# Mutating a minibinder against a VapC45 PIN-like domain protein

The target is a VapC45 PIN-like domain-containing protein from Pseudomonadota.

Target sequence: MTPKPSGDLVFFIDRSLGRKQVAQALRGAGATVEVHDDHFPQTTPDVDWLAEVGRRGWVVLSKDERIRRNRIERAALDAARVRAFFLTQQDITGQEMAELFNSALLGMTRRAVSEPAPFIFTVSRSGKFSRVK

Starting minibinder sequence: NKEKERMKKRIKELLKEVIKAVYKAFGDEKFKKKLEELLEKGEMIKLVTAVLSFIKDKEKDEKKKKKLNKYLYKFFEEAPSLMLKVNQ

Predicted complex (target, then binder):
């Protein structure tokens, strides 16, 4: 018997992506989505929710560059074995984020199943995936 | 509205081709039925996840994987733009 993912992929959107438009769009496209504020107080340190989300095996979606660039938060992501996708564009509306993540959804699904945890990919405005070392 | 329905139909046809290809490659009747149930429920992401996980677990069938990956690449190439338009 070979190991399989035991459940469906769950995409977790952090506070940088807002509460409504991205979640609604991804759910409408058939994804299972969890929102930060439904699970954690708004003041929860990134290192704490990263640990819990990693334990749950949820895939993180974010545009908060501090998580991937800050040594402490990056180490927490790696230690929790988190699989994550980050938008590279910062001046983007909620509607534009929703459209970008919808168009990227299948590509994120493929990578989340096929690439070993932990990982970080960036997703450009044009939908290109780039692995972060 | 009619255009959205055609796009939904195209996505469903692409997934049916993937299911057929998986069955032709591996002959697993239980898995085929699982995929068909997911398709009927409209659970596209679960279906795709299940197929990718199944392929990953078939470590020594490189020829079968390569053949099946052709249909998966076709799906991954066409479906994202269709999904975007269906959900707008």
């Amino acid at each position: 018997m070979t190991p399989k993912p035991s459940g469906d992929l769950v995409f977790f959107i952090d506070r940088s992506l807002g509460r409504k438009q991205v979640a609604q769009a991804l759910r409408g496209a058939g994804a299972t989505v969890e929102v930060h504020d439904d699970h954690f107080p708004q003041t929860t340190p990134d290192v704490d929710w990263l640990a819990e989300v990693g334990r749950r095996g949820w895939v993180v979606l974010s545009k908060d560059e501090r998580i991937r660039r800050n040594r402490i938060e990056r180490a927490a992501l790696d230690a929790a074995r988190v699989r994550a996708f980050f938008l590279t564009q910062q001046d983007i509306t909620g509607q534009e984020m929703a459209e970008l993540f919808n168009s990227a959804l299948l590509g994120m699904t493929r990578r989340a199943v096929s690439e070993p945890a932990p990982f970080i990919f960036t997703v450009s405005r044009s939908g290109k995936f780039s692995r972060v070392k | 509205n009619k255009e959205k329905e055609r796009m939904k139909k195209r996505i469903k046809e692409l997934l049916k081709e993937v299911i057929k290809a998986v069955y032709k490659a591996f002959g697993d009747e239980k898995f085929k039925k699982k995929l068909e149930e997911l398709l009927e429920k409209g659970e596209m992401i679960k279906l795709v996840t299940a197929v990718l996980s199944f392929i990953k677990d078939k470590e020594k069938d490189e020829k079968k994987k390569k053949k099946l990956n052709k249909y998966l690449y076709k799906f991954f190439e066409e479906a994202p733009s269709l999904m975007l338009k269906v959900n707008q």

All structures and binding changes described here are computed predictions, not laboratory measurements.

## 1. Val48Ala

Val48, in helix 3 of the binder, only grazes target Leu106 and Thr109. Here is what shortening it to alanine does: it sharply lowers predicted affinity.

The mutant cannot be placed on the target with confidence. Such light contacts hardly explain so large a loss, though valine may also support the binder's own packing. The starting design remains the parent sequence.

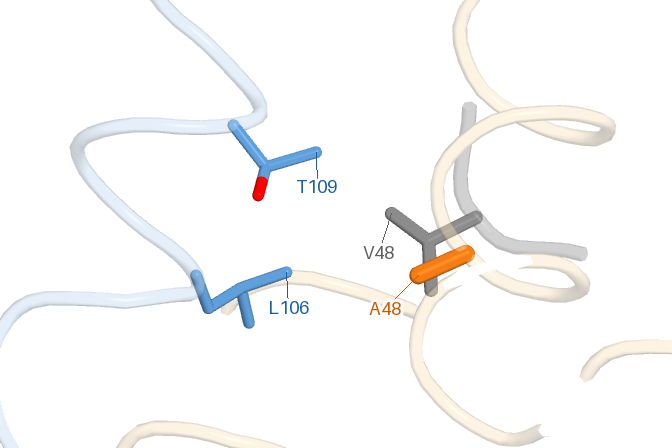
Val48Ala, with the old side chain in gray, the new one in orange, and target Leu106 and Thr109 in blue. Only one of the repeated predictions is pictured each time, with dashes for its possible hydrogen bonds; a bond that most other predictions lack is treated as absent in the text.

## 2. Ile45Gln and Leu52Asp

In helix 3, binder Ile45 rests against target Gly30 and Leu105, and binder Leu52 against target Arg110 and Val113. Given both mutations, the binder is predicted to bind far worse.

No reliable complex emerges. Polar groups are costly to bury where hydrocarbon once sat, which may explain the loss, but neither mutation can be singled out. Both are dropped.

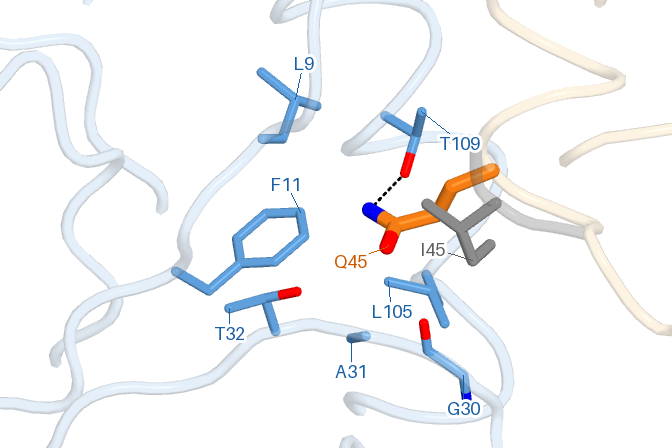
Ile45Gln among target residues including Leu9, Gly30 and Leu105.

## 3. Phe75Arg

Phe75, in binder helix 4, lies against target Leu106. The arginine mutant is classified, by prediction, as strongly affinity-reducing.

Arg75 finds no stable partner, and the binder shifts. New contacts form, including a salt bridge from binder Glu77 to target Arg111, but binder Ile45, Lys56 and Met83 lose their respective holds on target Gly30, Val113 and Leu106. A charged side chain probably suits the leucine surface poorly. Phe75 stays.

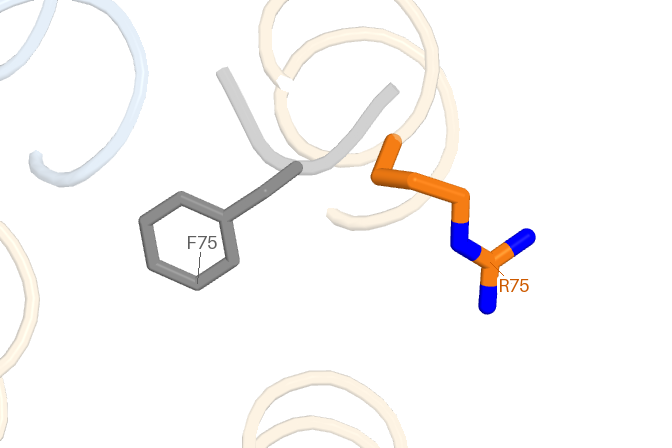
Phe75Arg, with the parent binder superimposed on the mutant's pose.

## 4. Ile45Gln and Ser53Thr

Binder Ile45 contacts target Gly30 and Leu105, while binder Ser53 just brushes target Pro5 and Val113. Here is what this pair does: it greatly lowers computed affinity.

Again, no dependable arrangement is found. Both mutants containing Ile45Gln behave this way, suggesting that position 45 needs a nonpolar side chain, although the mutation has not been tested alone. The parent sequence is unchanged.

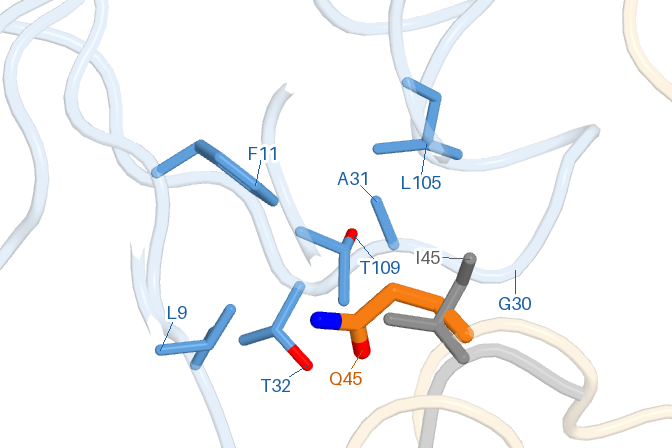
Ile45Gln, with target Phe11, Gly30, Leu105 and their neighbors.

## 5. Thr49Ile and Ser53Glu

Binder Thr49 sits against target Val113, and binder Ser53, a turn along helix 3, lightly touches target Pro5 and Val113. With these mutations, the binder is expected to bind better.

Ile49 keeps target Val113 and also reaches target Gly7, Leu9 and Thr109. Glu53 only skims target Lys4 through Gly7 and Val113. Broader nonpolar packing by isoleucine is a plausible cause, but the two effects are not separated. This mutant becomes the parent sequence.

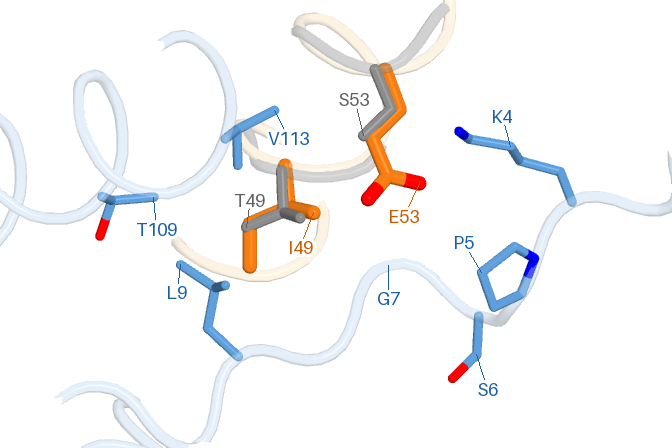
Thr49Ile and Ser53Glu, with target Lys4 through Gly7, Leu9, Thr109 and Val113.

## 6. Phe76Leu

Phe76, in binder helix 4, presses against target Leu106 and Arg110. The predicted classification for Phe76Leu is strongly affinity-reducing.

Leu76 touches the same residues, so the contacts alone do not explain the result. The broad, flat ring may fill this space better than a smaller, branched chain. Phe76 is retained.

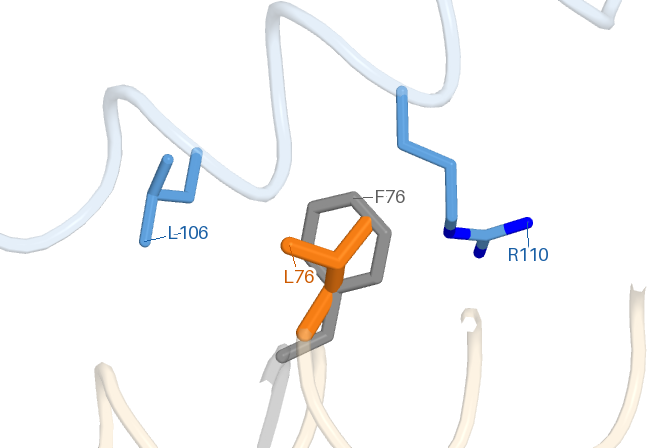
Phe76Leu beside target Leu106 and Arg110.

## 7. Lys56Gly and Phe76Trp

Binder Lys56 hydrogen-bonds to the backbone of target Val113, and binder Phe76 meets target Leu106 and Arg110. Here is what the two mutations do: they cut predicted affinity severely.

The binder's placement becomes uncertain. Glycine removes the bonding side chain and may loosen helix 3, while tryptophan may be too bulky for position 76. Either could be responsible, and neither is kept.

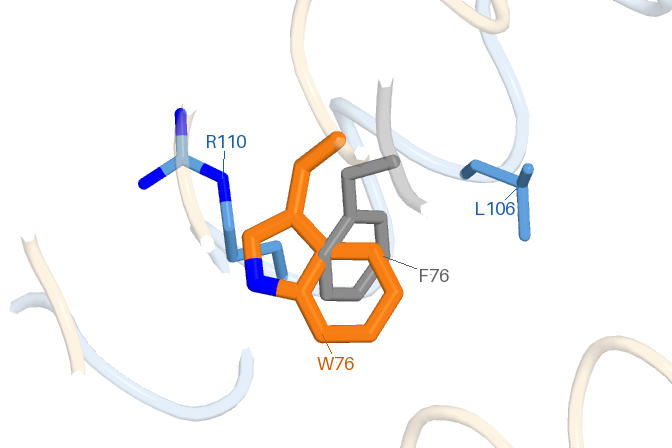
Phe76Trp beside target Leu106 and Arg110.

## 8. Leu52Val and Leu84Tyr

Binder Leu52 lies against target Arg110 and Val113, and binder Leu84, in helix 4, against target Glu99. Given this pair, the binder is predicted to bind much worse.

Val52 keeps its partners and adds target Ser114, but Tyr84 makes no lasting contact. The binder shifts so that helix 3 gains contacts while Phe75, Phe76 and Met83 of helix 4 all leave target Leu106. That loss probably outweighs the gains, whichever mutation causes it. The parent sequence stands.

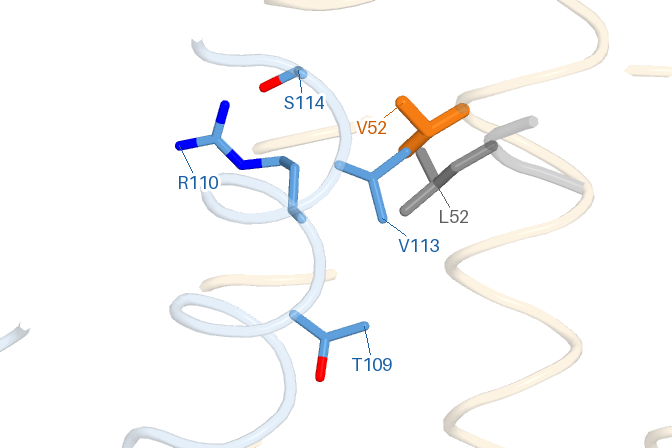
Leu52Val with target Thr109, Arg110, Val113 and Ser114.

## 9. Pro80Trp

Pro80, within binder helix 4, touches target Leu106. The tryptophan mutant is classified as affinity-enhancing in the prediction.

Trp80 covers target Leu105 and Leu106 and hydrogen-bonds to the backbone of target Ser103. The binder resettles: its Val48 and Tyr73 now lean on target Leu106, and its Glu53 on target Val113. In exchange, binder Ile49, Phe75 and Phe76 give up target Val113, Leu106 and Arg110, respectively.

The large ring probably helps by burying more nonpolar surface while donating a hydrogen bond, and removing proline may also favor the helix. Trp80 joins the parent sequence.

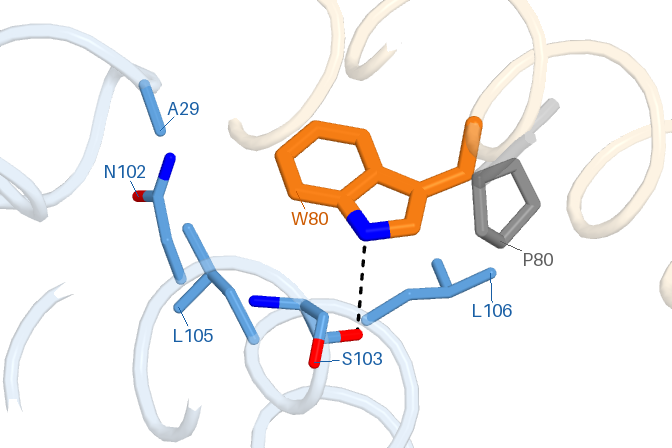
Pro80Trp, with the parent binder overlaid on the mutant's pose, near target Ser103, Leu105 and Leu106.

## 10. Glu77Phe and Trp80Asp

Binder Glu77 scarcely reaches target Leu106, whereas binder Trp80 engages target Ser103, Leu105 and Leu106. Here is what mutating both does: it steeply lowers modelled affinity.

There is no trustworthy pose to inspect. Putting a small, charged group where a ring covered two leucines is a likely cause, though Phe77 may contribute. Both mutations are discarded.

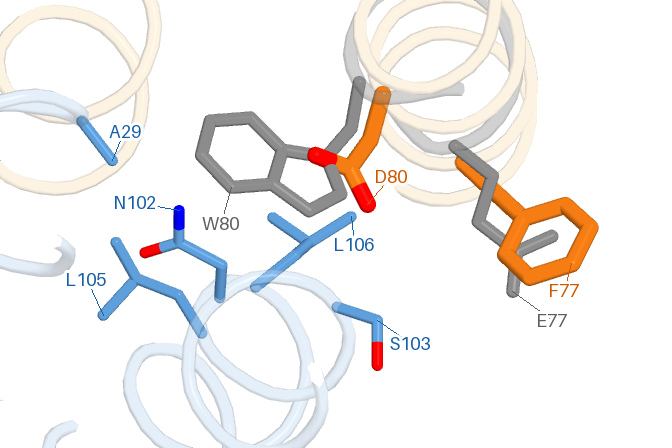
Trp80Asp and Glu77Phe, with target Ala29, Asn102, Ser103, Leu105 and Leu106.

## 11. Lys30Glu

Lys30, in binder helix 2, has no consistent contact with the target. Given Lys30Glu, the binder is expected to bind about as well as before.

Glu30 is equally uninvolved, so the charge reversal presumably falls outside the interface. The parent sequence keeps lysine.

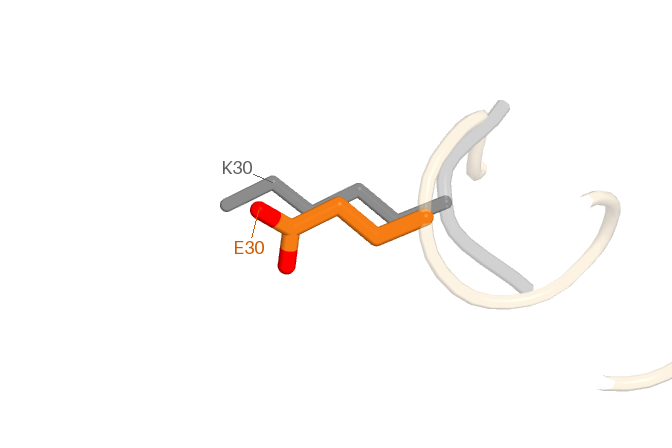
Lys30Glu, with no target residue near enough to show.

## 12. Glu53Asp

Binder Glu53 currently rests on target Val113. Shortening it to aspartate gives a mutant predicted to be roughly affinity-neutral.

Asp53 instead lies against target Pro5 and Ser6 and hydrogen-bonds to the backbone of target Ser6 and Gly7. Bonds to this loop may do little more than replace bonds to water, so extra contacts need not bring a gain. Glu53 stays.

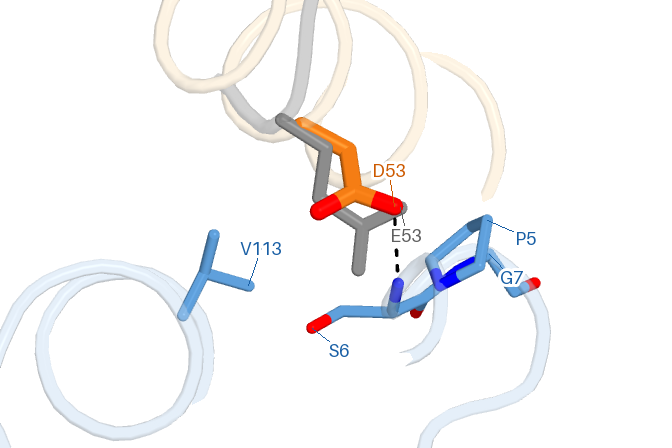
Glu53Asp with target Pro5, Ser6, Gly7 and Val113.

## 13. Lys34Leu and Phe76Gly

Binder Lys34, in helix 2, has no regular target partner, while binder Phe76 contacts target Leu106. Here is what these mutations do: they lower predicted affinity by a wide margin.

Leu34 remains uninvolved, and Gly76 hardly reaches target Leu106. Binder Glu53 also leaves target Val113, and binder Trp80 loses its bond to target Ser103. Together with Phe76Leu, this points toward the missing ring, although an effect of Leu34 on the fold is possible. Neither is adopted.

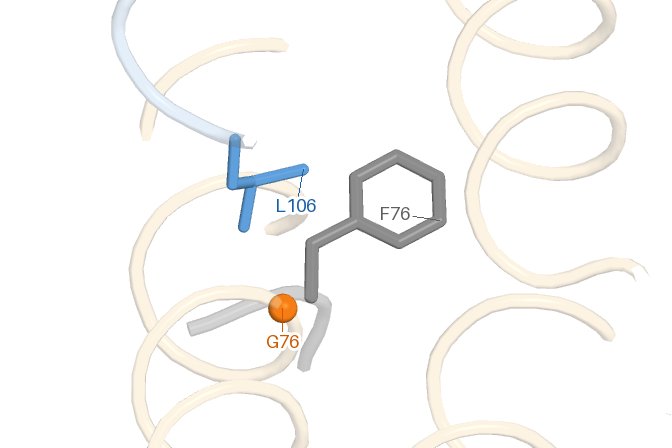
Phe76Gly beside target Leu106.

## 14. Tyr73Thr and Leu84Asp

In helix 4, binder Tyr73 lies across target Leu106 and Arg110, and binder Leu84 now meets target Ser103. With both replaced, the binder is predicted to bind far worse.

Thr73 merely grazes target Arg110, as Asp84 does target Ser103. Binder Ile49 regains target Val113, but binder Trp80 loses its hydrogen bond. The smaller, polar side chains probably weaken packing along helix 4, in unknown proportions. The parent sequence is retained.

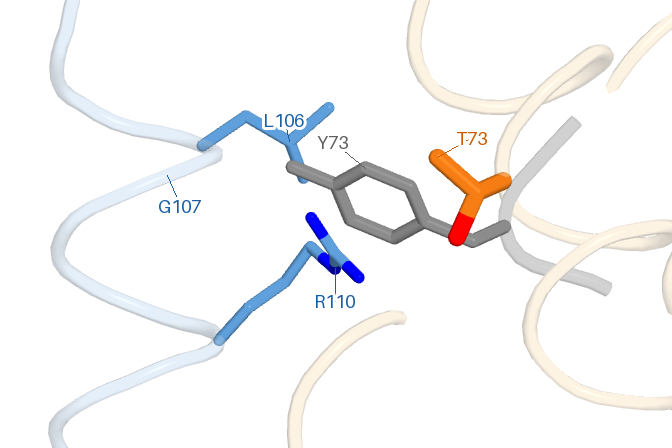
Tyr73Thr with target Leu106, Gly107 and Arg110.

## 15. Glu53Lys and Tyr73Asp

Binder Glu53 touches target Val113, and binder Tyr73 touches target Leu106 and Arg110. The computed classification for this mutant is affinity-reducing.

Lys53 keeps target Val113 and hydrogen-bonds to the backbone of target Gly7. Asp73 loses target Leu106, but both it and binder Glu77 form salt bridges with target Arg110. These charge pairs may only partly repay the lost aromatic packing, though the effect of Lys53 is not isolated. Both mutations are dropped.

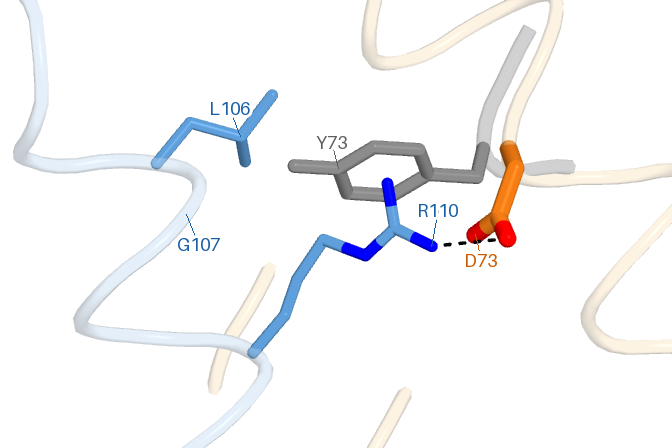
Tyr73Asp with target Leu106, Gly107 and Arg110.

## 16. Glu53Gln and Trp80Tyr

Binder Glu53 sits on target Val113, while binder Trp80 covers target Leu105 and Leu106 and bonds to target Ser103. Here is what this pair does: it raises predicted affinity.

Gln53 contacts target Gly7 and Val113. Tyr80 keeps both leucines, adds target Ala29 and hydrogen-bonds to the backbone of target Asn102 instead. Binder Met83 also reaches target Ala29, while binder Leu84 leaves target Ser103. Tyrosine may offer a ring and a donor in a better-fitting shape, though this mutant alone cannot assign the credit. It becomes the parent sequence.

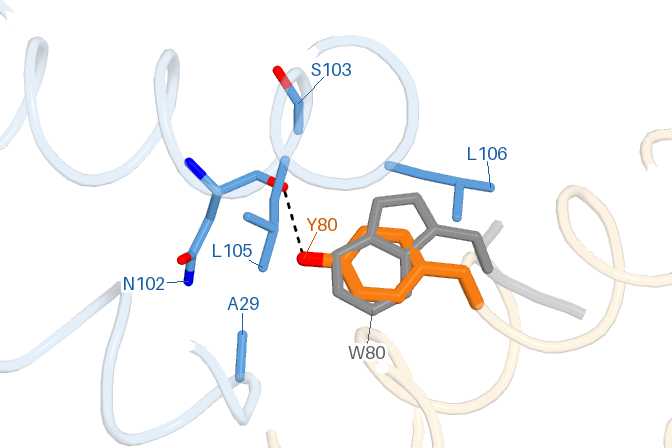
Trp80Tyr with target Ala29, Asn102, Ser103, Leu105 and Leu106.

## 17. Lys30Glu and Gln53Glu

Binder Lys30 has no stable target contact, and binder Gln53 meets target Gly7 and Val113. Given glutamate at both positions, the binder is expected to bind much the same.

Glu30 stays uninvolved. Glu53 touches target Ser6 and Val113 and bonds to the Ser6 backbone, while binder Ile49 picks up target Gly7. Since Lys30Glu alone is about neutral, glutamate and glutamine seem interchangeable at 53, which suggests that Tyr80 supplies the preceding gain. The parent sequence is unchanged.

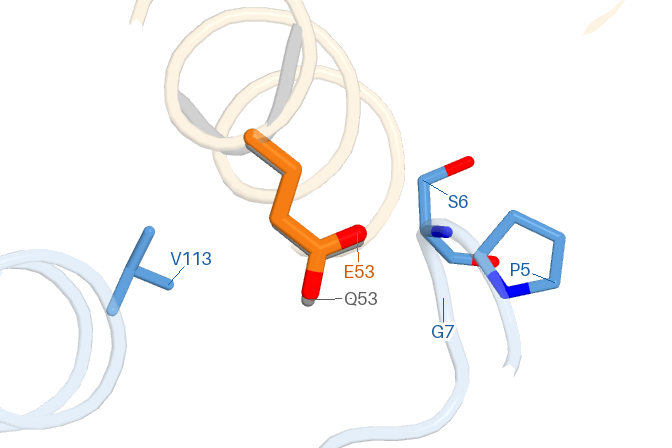
Gln53Glu with target Pro5, Ser6, Gly7 and Val113.

## 18. Lys12His

Lys12, in binder helix 1, makes no persistent contact with the target. The histidine mutant is predicted to be essentially affinity-neutral.

His12 also finds no partner, which probably explains why so little changes. The mutation is not carried forward.

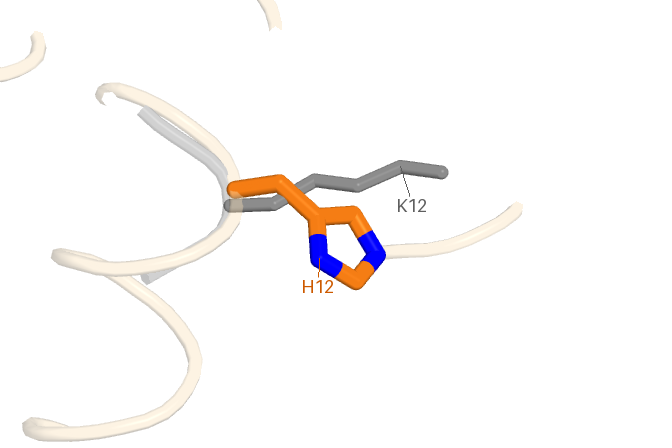
Lys12His, with no target residue close enough to show.

## What the predictions favor

The best design overall is mutant 16, which differs from the start by Thr49Ile, Ser53Gln and Pro80Tyr. It is predicted to bind far better than the starting design, and its interface is modelled with confidence.

Final sequence: NKEKERMKKRIKELLKEVIKAVYKAFGDEKFKKKLEELLEKGEMIKLVIAVLQFIKDKEKDEKKKKKLNKYLYKFFEEAYSLMLKVNQ

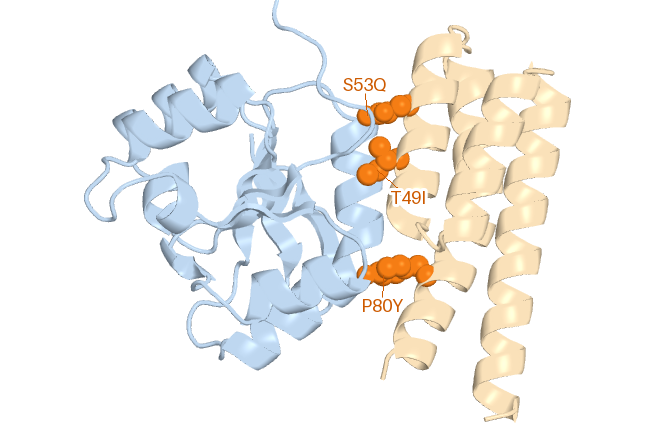
The final complex, with the target in pale blue, the binder in pale orange, and side chains that differ from the start as orange spheres.

The predictions favor a largely nonpolar face, built from binder helices 3 and 4, that covers target Leu105, Leu106, Thr109, Arg110 and Val113. On helix 3, they favor aliphatic side chains: Ile45, Val48, Ile49 and Leu52. Beside these, binder Lys46 rests on target Asp8, and binder Lys56 bonds to the backbone of target Val113. Of these positions, only 48 is tested alone.

On helix 4, they favor aromatic rings. Binder Tyr73, Phe76 and Tyr80 gather around target Leu106, with supporting contacts from binder Glu77 and Met83. Position 76 prefers phenylalanine among the residues tried, and position 80 does best with a ring that can also donate a hydrogen bond to the target backbone. Binder position 53 accepts glutamate, aspartate or glutamine, and positions 12 and 30 tolerate the changes tried.

The predictions argue against shrinking binder Val48 or Phe76 and against arginine at 75. Less certainly, because the evidence comes from paired mutations, they also disfavor polar replacements at 45 and 52, and trading the rings at 73 and 80 for small polar or charged groups, even where a salt bridge results.